# Mutating a minibinder against a lactose/cellobiose-specific IIA subunit

A phenylalanine stands out from a helix of the target, the lactose/cellobiose-specific IIA subunit of a Bacillota phosphotransferase system (PTS). A 77-residue minibinder covers its ring and the surrounding surface, mainly with its first helix. All structures and effects on binding described here come from computer prediction, not measurement.

Target sequence: MEDIETLLMQIISYSGDCKSSCIEALDLFKEEDYSQANSKLESAYNSLLKAKKIHAKLLSESVDSSTMQISLFLVHAEDQMMSAETIITLVRKFLEIIKKEEGKSND

Starting binder sequence: NDDDDEEREEIKALLEGIVGNAEQWIEVLEKMISILEKFMKKNNDKSEDLKELLIILKELLEMKKKRKEEIKEALNQ

The predicted pose of the binder on its target:
């Protein structure tokens, strides 16, 4: 079993990668590089998926052992992962809306 | 002393991480606002729904800026 602090740091790191990729996607979208913007959103999603897999492992091991301790780092890791999930969801839907409205205006 | 110093450094690092999270939210919201404003200006779109979205995004941005400042003040206490 990996050290719990290492797993929490990985969740934080992958969550940060997700948010950074979303920021890059917004920049690329503004430059009208839609192909690369979508590629960055896929990277963001993959990073979030990695964080979620580690988080699911921690939850599963906590139920089996009944020994997982609540800490400020655990709370922080949860917050970072939920923030990343909210951001990618918002960014993806926002860009879908803008792209759809561009189609209407061009017609 | 040495235990207290380690605890203070951990708390400071955690609070700085929370500030970083707020800064990322601010950056996302600022870029979303920029994209929406560019679209509305370029296309002369006066949709009330898009105007309402812009207001909501700006309100969210101000909320995140206020949260960041509150945490920065706590770091200075």
């Amino acid at each position: 079993m990996e050290d719990i602090e290492t797993l929490l740091m990985q969740i934080i790191s992958y969550s940060g990668d997700c948010k950074s990729s979303c920021i890059e996607a917004l920049d690329l979208f503004k430059e009208e590089d839609y192909s690369q913007a979508n590629s960055k959103l896929e990277s963001a999603y993959n990073s979030l998926l990695k964080a979620k897999k580690i988080h699911a492992k921690l939850l599963s091991e906590s139920v089996d052992s009944s020994t997982m301790q609540i800490s400020l780092f655990l709370v922080h890791a949860e917050d970072q992962m939920m923030s990343a999930e909210t951001i990618i969801t918002l960014v993806r839907k926002f860009l879908e809306i803008i792209k759809k409205e561009e189609g209407k205006s061009n017609d | 002393n040495d235990d207290d110093d380690e605890e203070r450094e951990e708390i400071k690092a955690l609070l700085e991480g929370i500030v970083g999270n707020a800064e990322q939210w601010i950056e996302v919201l600022e870029k979303m606002i920029s994209i929406l404003e560019k679209f509305m200006k370029k296309n002369n779109d006066k949709s009330e729904d898009l105007k309402e979205l812009l207001i909501i995004l700006k309100e969210l941005l101000e909320m995140k800026k206020k949260r960041k400042e509150e945490i920065k003040e706590a770091l200075n206490q």

Each trial mutates the best binder so far, called the parent, and is compared with it.

## p.Glu27Ser

Does p.Glu27Ser hurt predicted binding? No, it is essentially unchanged, and the parent stays. The binder's Glu27 rests against target Ile23, which the shorter serine hardly reaches, so this contact seems to contribute little.

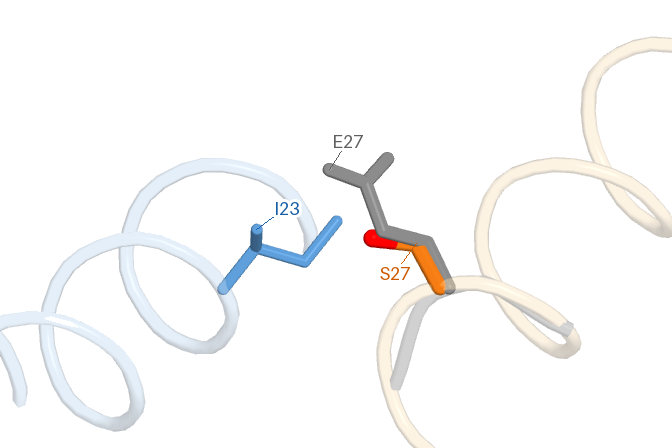
The p.Glu27Ser site, with the old side chain in gray, the new one in orange and target Ile23 in blue. Dashes in these pictures mark polar contacts in a single prediction; the text follows the consensus of the predictions, so the two can differ.

## p.Ile18Leu, p.Met32Phe and p.Ile35Leu

Is the variant with p.Ile18Leu, p.Met32Phe and p.Ile35Leu predicted to be the better binder? No, it is predicted to be far worse. In the parent, Ile18 grazes target His76, while Met32 and Ile35 share the hydrophobic patch around target Leu26 and Phe94. Reshaping them may spoil that fit, but the variant cannot be placed reliably, so the cause stays open.

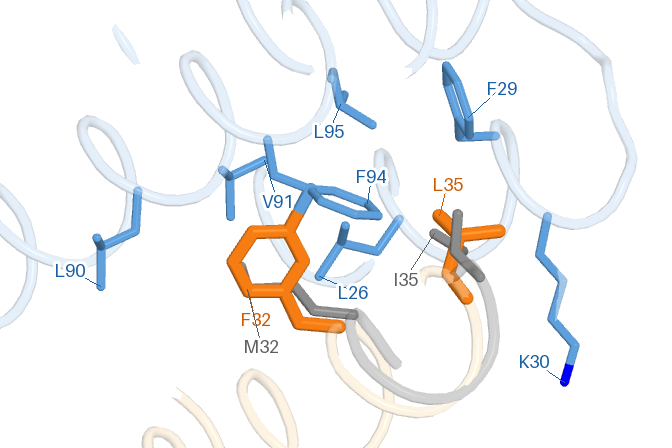
The p.Ile35Leu and p.Met32Phe sites, with target Leu26, Phe29, Leu90 and Phe94.

## p.Ile35Trp, p.Leu36Thr and p.Leu57Ile

What consequence do p.Ile35Trp, p.Leu36Thr and p.Leu57Ile have for predicted binding? It becomes weaker. The parent's Ile35 and Leu36 lie against target Phe94, which Leu57 brushes from the second helix. Tryptophan may be too bulky and threonine too small, though there is no dependable model of the new contacts.

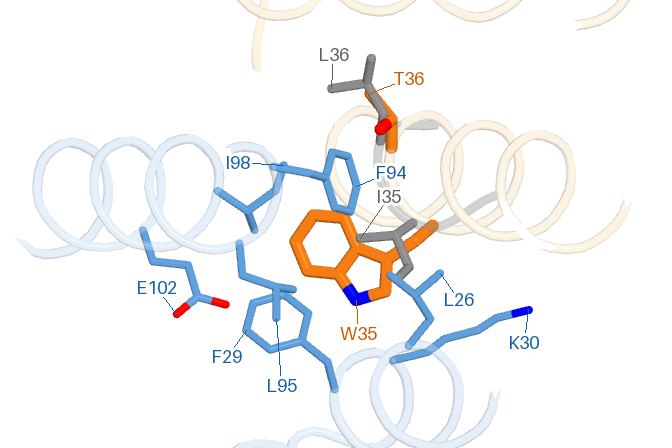
The p.Ile35Trp and p.Leu36Thr sites, with target Leu26, Phe29, Phe94 and Ile98.

## p.Gly17Leu, p.Lys31Val and p.Ile35Met

Do p.Gly17Leu, p.Lys31Val and p.Ile35Met hurt predicted binding? Yes, they do. The parent's Gly17 skims target His76 and Gln80, its Lys31 forms a salt bridge with target Asp27, and its Ile35 sits on the hydrophobic patch. Valine cannot keep the bridge, but the variant's placement is uncertain and any of the mutations could be responsible.

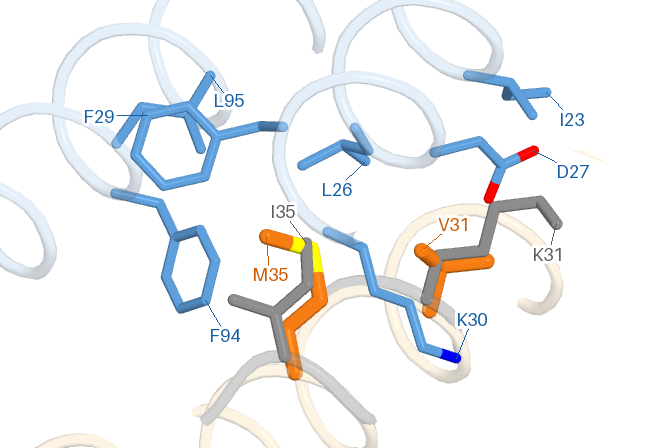
The p.Ile35Met and p.Lys31Val sites, with target Ile23, Leu26, Asp27 and Phe94.

## p.Leu36Phe and p.Phe39Leu

Is the variant with p.Leu36Phe and p.Phe39Leu predicted to bind better? No, worse. Binder Phe36 keeps target Phe94 and adds Ile98, while binder Leu39 still meets target Ile98, Glu101 and Glu102. Elsewhere, binder Leu53 leaves target Phe94, although the charge pairing looks better. These mixed contacts do not clearly explain the loss.

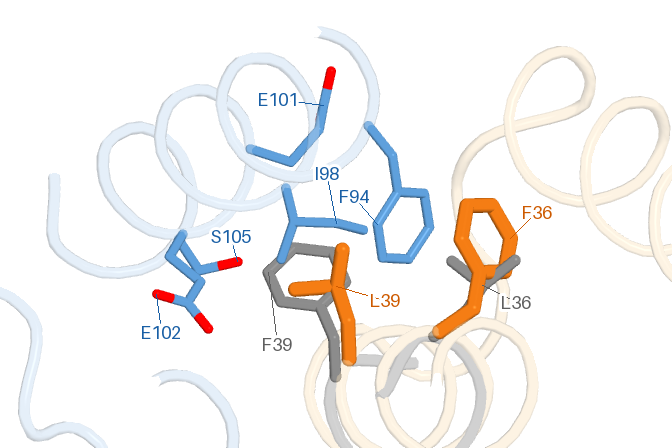
The p.Phe39Leu and p.Leu36Phe sites, with target Phe94, Ile98, Glu101 and Glu102.

## p.Val28Lys and p.Lys42Glu

What do p.Val28Lys and p.Lys42Glu do to predicted binding? It becomes much weaker. The parent's Val28 nestles against target Ile23 and Ile87, and its Lys42 pairs with target Glu32. No reliable complex emerges, but burying a charge among isoleucines and facing an acid with another acid are both plausible costs.

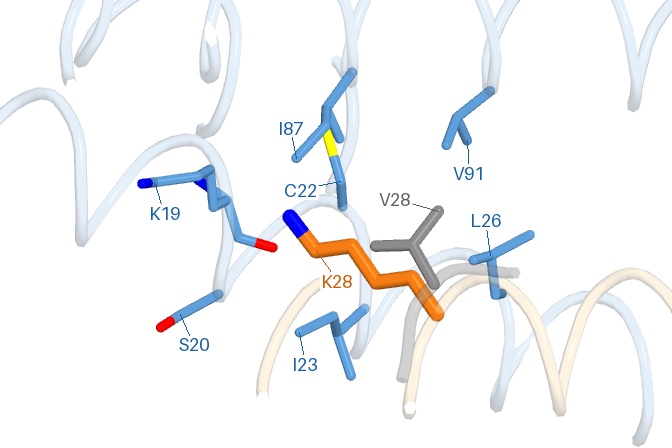
The p.Val28Lys site, laid onto the parent's pose, with target Ile23, Leu26 and Ile87.

## p.Asn21Gln, p.Val28Gln and p.Lys31Arg

Do p.Asn21Gln, p.Val28Gln and p.Lys31Arg hurt modelled binding? Yes, they weaken it. Binder residue 21 trades hydrogen bonds to target Lys19 and Ser83 for ones to Asp79 and Gln80. Binder Gln28 bonds to the backbone of target Lys19 but brings a polar group against Ile23 and Ile87. Since binder Arg31 preserves the bridge to target Asp27, the glutamines are the likelier cause.

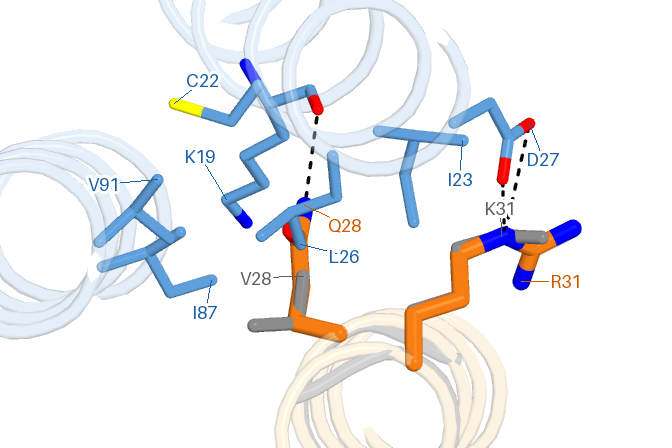
The p.Val28Gln and p.Lys31Arg sites, with target Lys19, Ile23, Asp27 and Ile87.

## p.Leu36Arg

Is the p.Leu36Arg variant predicted to be the better binder? No, it is comparable, and the parent stays. Like leucine, arginine lies on target Phe94, and it also reaches Ile98. Its long hydrocarbon stem probably stands in for leucine, leaving the charged tip free to face water.

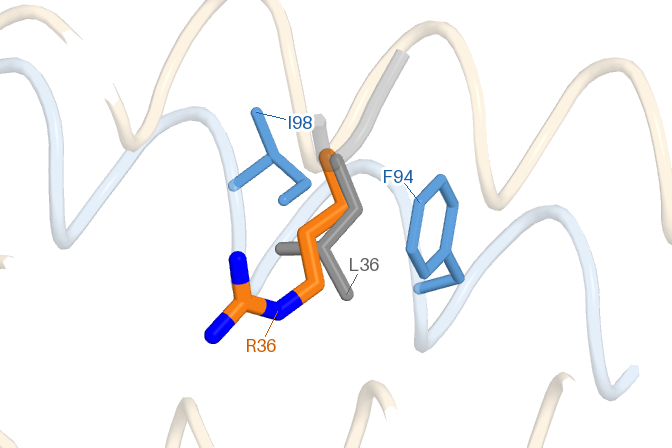
The p.Leu36Arg site, with target Phe94 and Ile98.

## p.Ile35Glu, p.Lys38Tyr and p.Leu53Ile

How do p.Ile35Glu, p.Lys38Tyr and p.Leu53Ile affect predicted binding? It weakens. Binder Glu35 loses target Leu26 and puts a charge beside Phe29 and Phe94. Binder Tyr38 gives up lysine's hydrogen bond to the backbone of target Lys30, and binder residue 53 shifts from target Phe94 to Ile97. Each change could contribute.

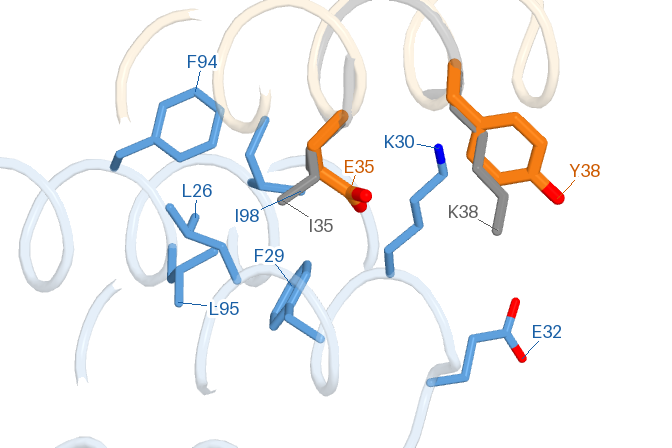
The p.Ile35Glu and p.Lys38Tyr sites, with target Leu26, Phe29, Lys30 and Phe94.

## p.Asn21Asp

Does p.Asn21Asp hurt predicted binding? No, it helps greatly, and the variant becomes the parent. Aspartate keeps asparagine's contact with target Gln80 and hydrogen bond to Ser83, while the hydrogen bond to target Lys19 becomes a salt bridge. Binder Gln24 also gains a hydrogen bond to target Ser20. Pairing charges with almost no change in shape apparently outweighs repulsion from nearby target Asp79.

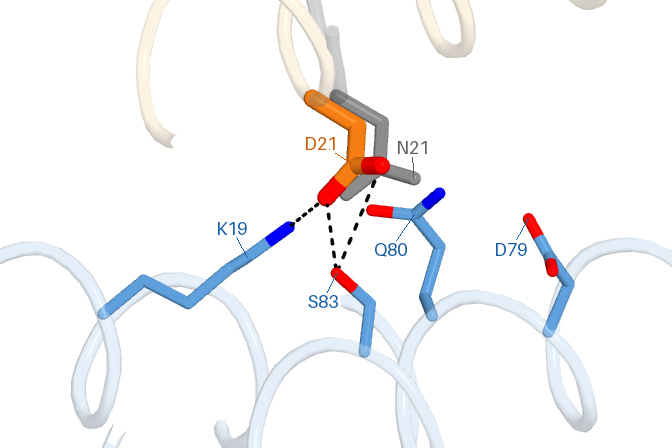
The p.Asn21Asp site, with target Lys19, Asp79, Gln80 and Ser83.

## p.Leu14Asp, p.Ile18Leu and p.Ile35Phe

Is the variant with p.Leu14Asp, p.Ile18Leu and p.Ile35Phe predicted to bind better? No, far worse. Binder Leu18 settles onto target His76, but Asp14 loses target Leu72 and Phe35 loses target Leu26. Polar links to target Lys30 and Glu32 also vanish. The ring may push that end of the helix away, though its effect is not isolated.

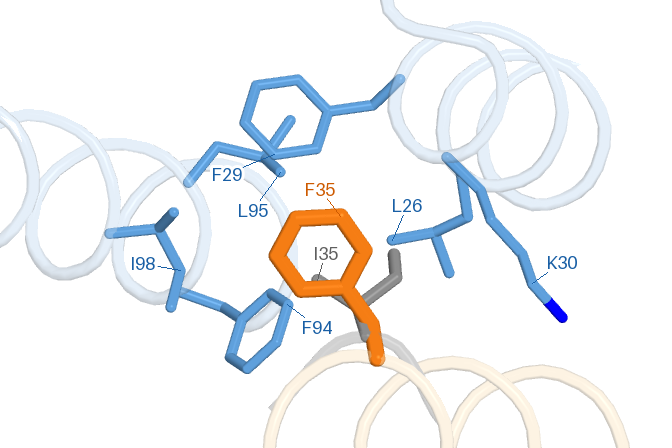
The p.Ile35Phe site, with target Leu26, Phe29, Lys30 and Phe94.

## p.Ala13Phe and p.Leu14Ile

What consequence do p.Ala13Phe and p.Leu14Ile have for predicted binding? It becomes stronger, and both join Asp21 in the parent. Binder Ala13 has no stable partner, whereas Phe13 reaches target Met9 and Phe73. Binder Ile14 keeps target Leu72 and His76 and adds Phe73. The pair probably helps by burying more hydrophobic surface.

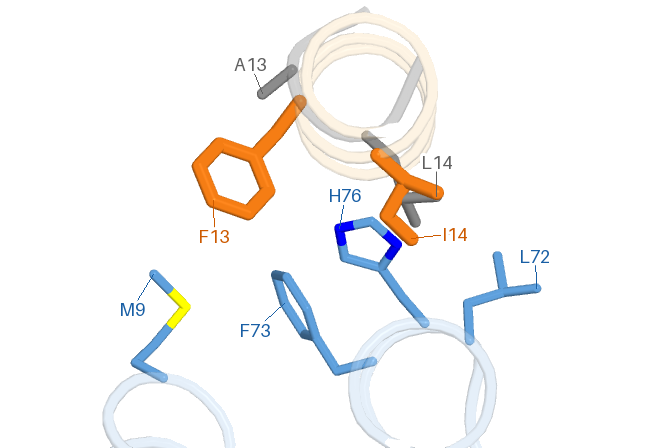
The p.Leu14Ile and p.Ala13Phe sites, with target Met9, Leu72, Phe73 and His76.

## p.Lys42Arg and p.Asn43Leu

Do p.Lys42Arg and p.Asn43Leu hurt predicted binding? No, it is about the same, and neither is kept. Lys42 has no lasting contact in this parent, while Arg42 bridges to target Glu32 and Glu102. Binder Leu43 replaces a hydrogen bond to target Ser105 with packing against Glu101 and Ser105. The new bridges may be too exposed to water to add much.

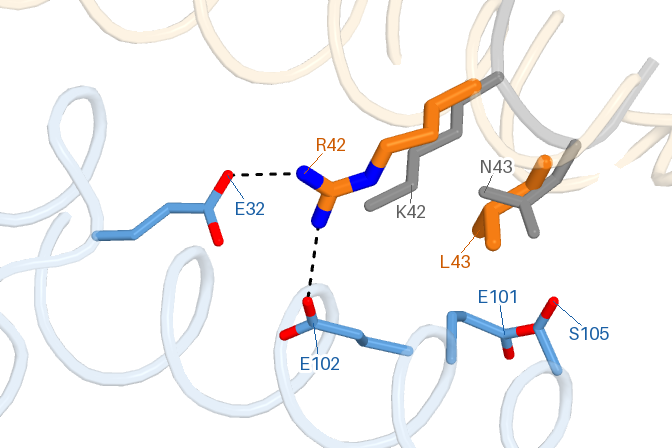
The p.Asn43Leu and p.Lys42Arg sites, with target Glu32, Glu101, Glu102 and Ser105.

## p.Trp25Gln

Is the p.Trp25Gln variant predicted to be the better binder? No, it is worse. Glutamine retains the hydrogen bond to target Ser83 and the contact with Ile87, but loses Thr86 and Leu90. This suggests that tryptophan's broad ring matters beyond its hydrogen bond.

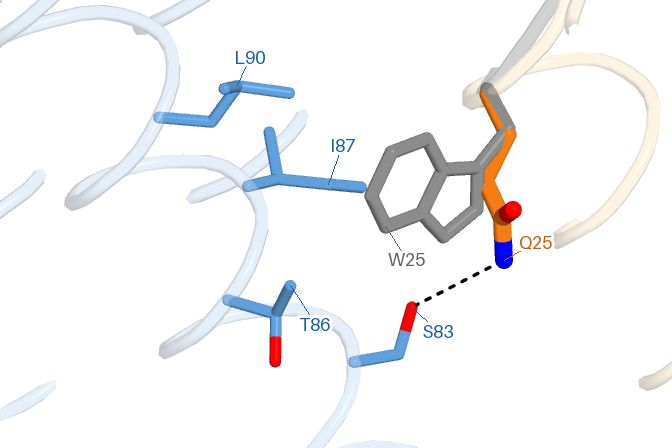
The p.Trp25Gln site, with target Ser83, Thr86, Ile87 and Leu90.

## p.Trp25Gln, p.Met32Ala and p.Asn43Tyr

What do p.Trp25Gln, p.Met32Ala and p.Asn43Tyr do to predicted binding? It becomes much weaker. Binder Gln25 sheds the same contacts as before, and Ala32 keeps target Phe94 but loses Leu26 and Leu90. Binder Tyr43 hydrogen-bonds to target Glu102 instead of Ser105. Lost methionine packing plausibly explains the steeper fall, though tyrosine may contribute.

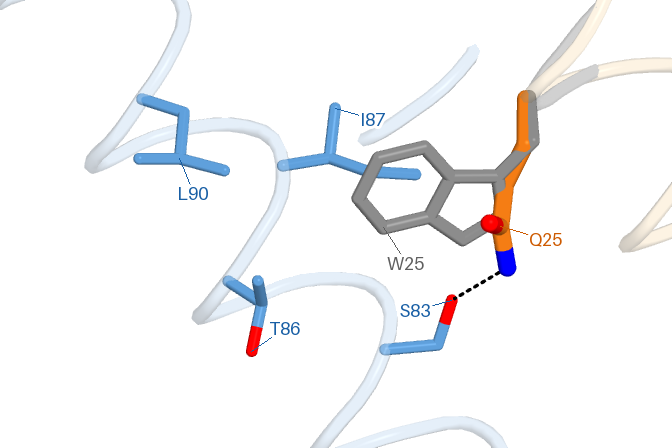
The p.Trp25Gln site in this variant, with target Ser83, Thr86, Ile87 and Leu90.

## p.Gln24Ala, p.Lys38Asp and p.Glu52Ala

Do p.Gln24Ala, p.Lys38Asp and p.Glu52Ala hurt predicted binding? No, they help, and all pass into the parent. Binder Lys38 only grazes target Lys30, whereas Asp38 forms a salt bridge with it. Binder Ala24 gives up hydrogen bonds to target Lys19 and Ser20 but still touches Lys19, and binder residue 52 has no settled contact in either form. The new bridge and alanine's preference for helices may both help, but their effects are not separated.

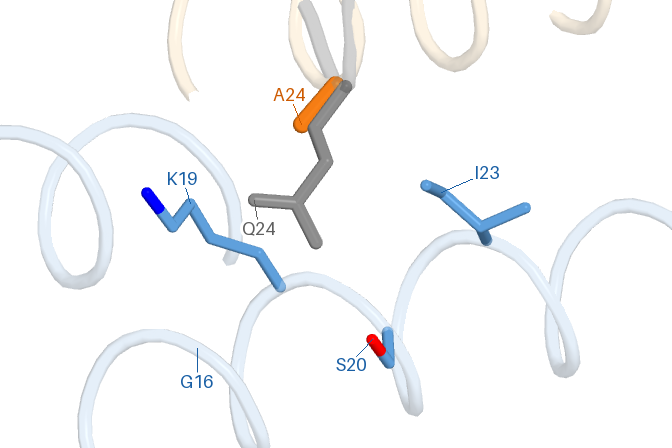
The p.Gln24Ala site, with target Gly16, Lys19, Ser20 and Ile23.

## p.Asp21Phe and p.Leu29Tyr

Is the variant with p.Asp21Phe and p.Leu29Tyr predicted to bind better? No, far worse. Binder Phe21 lies against target Lys19, Gln80 and Ser83 without aspartate's salt bridge or hydrogen bond. Binder Tyr29 presses on target Leu90 as Trp25 loses hold of it. Covering polar groups without bonding to them is a likely cost.

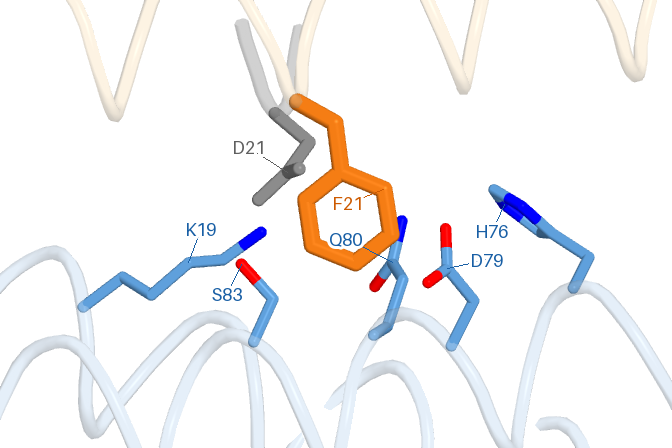
The p.Asp21Phe site, with target Lys19, Asp79, Gln80 and Ser83.

## p.Ile18Gln and p.Leu29Tyr

What consequence do p.Ile18Gln and p.Leu29Tyr have for predicted binding? Essentially none, so the parent stays. Binder Gln18 brushes target His76, as isoleucine does, and also Asp79. Binder Tyr29, like leucine, only skims target Leu90. Its tolerance here points to p.Asp21Phe as the main problem in the previous trial.

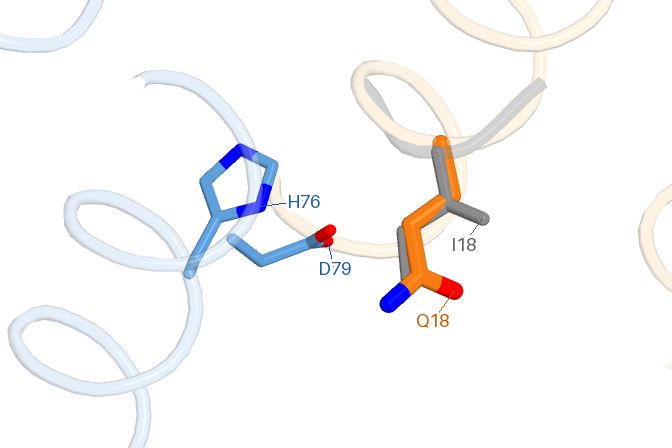
The p.Ile18Gln site, with target His76 and Asp79.

## The resulting design and the target's preferences

The best design carries p.Ala13Phe, p.Leu14Ile, p.Asn21Asp, p.Gln24Ala, p.Lys38Asp and p.Glu52Ala. It is predicted to bind far better than the starting binder, with a confidently modelled interface.

Final binder sequence: NDDDDEEREEIKFILEGIVGDAEAWIEVLEKMISILEDFMKKNNDKSEDLKALLIILKELLEMKKKRKEEIKEALNQ

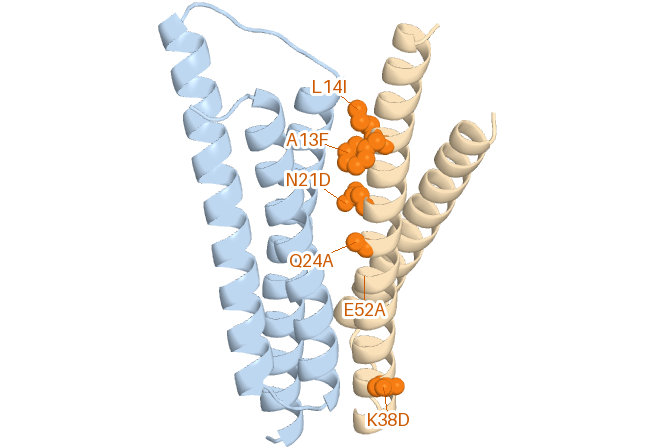
The whole final complex, with the target in pale blue, the binder in pale orange and side chains that differ from the start as orange spheres.

The predictions favor a helix with a hydrophobic stripe and well-placed charges. The clearest preferences are at binder positions 21 and 25: aspartate to engage target Lys19 and Ser83, and tryptophan to cover target Thr86, Ile87 and Leu90. Combined mutations also support binder Phe13 and Ile14 near target Phe73 and Leu72, and Asp38 opposite target Lys30.

Along the stripe, they favor keeping the binder's medium-sized Val28, Met32 and Ile35 over target Ile23, Leu26 and Phe94. Every replacement there fares worse, although always alongside other mutations. Binder positions 27, 36, 42 and 43 accept some change without predicted gain, as do 18 and 29. The predictions argue against a ring at 21, polar or charged groups at 28, less bulk at 25, and reshaping 32 or 35.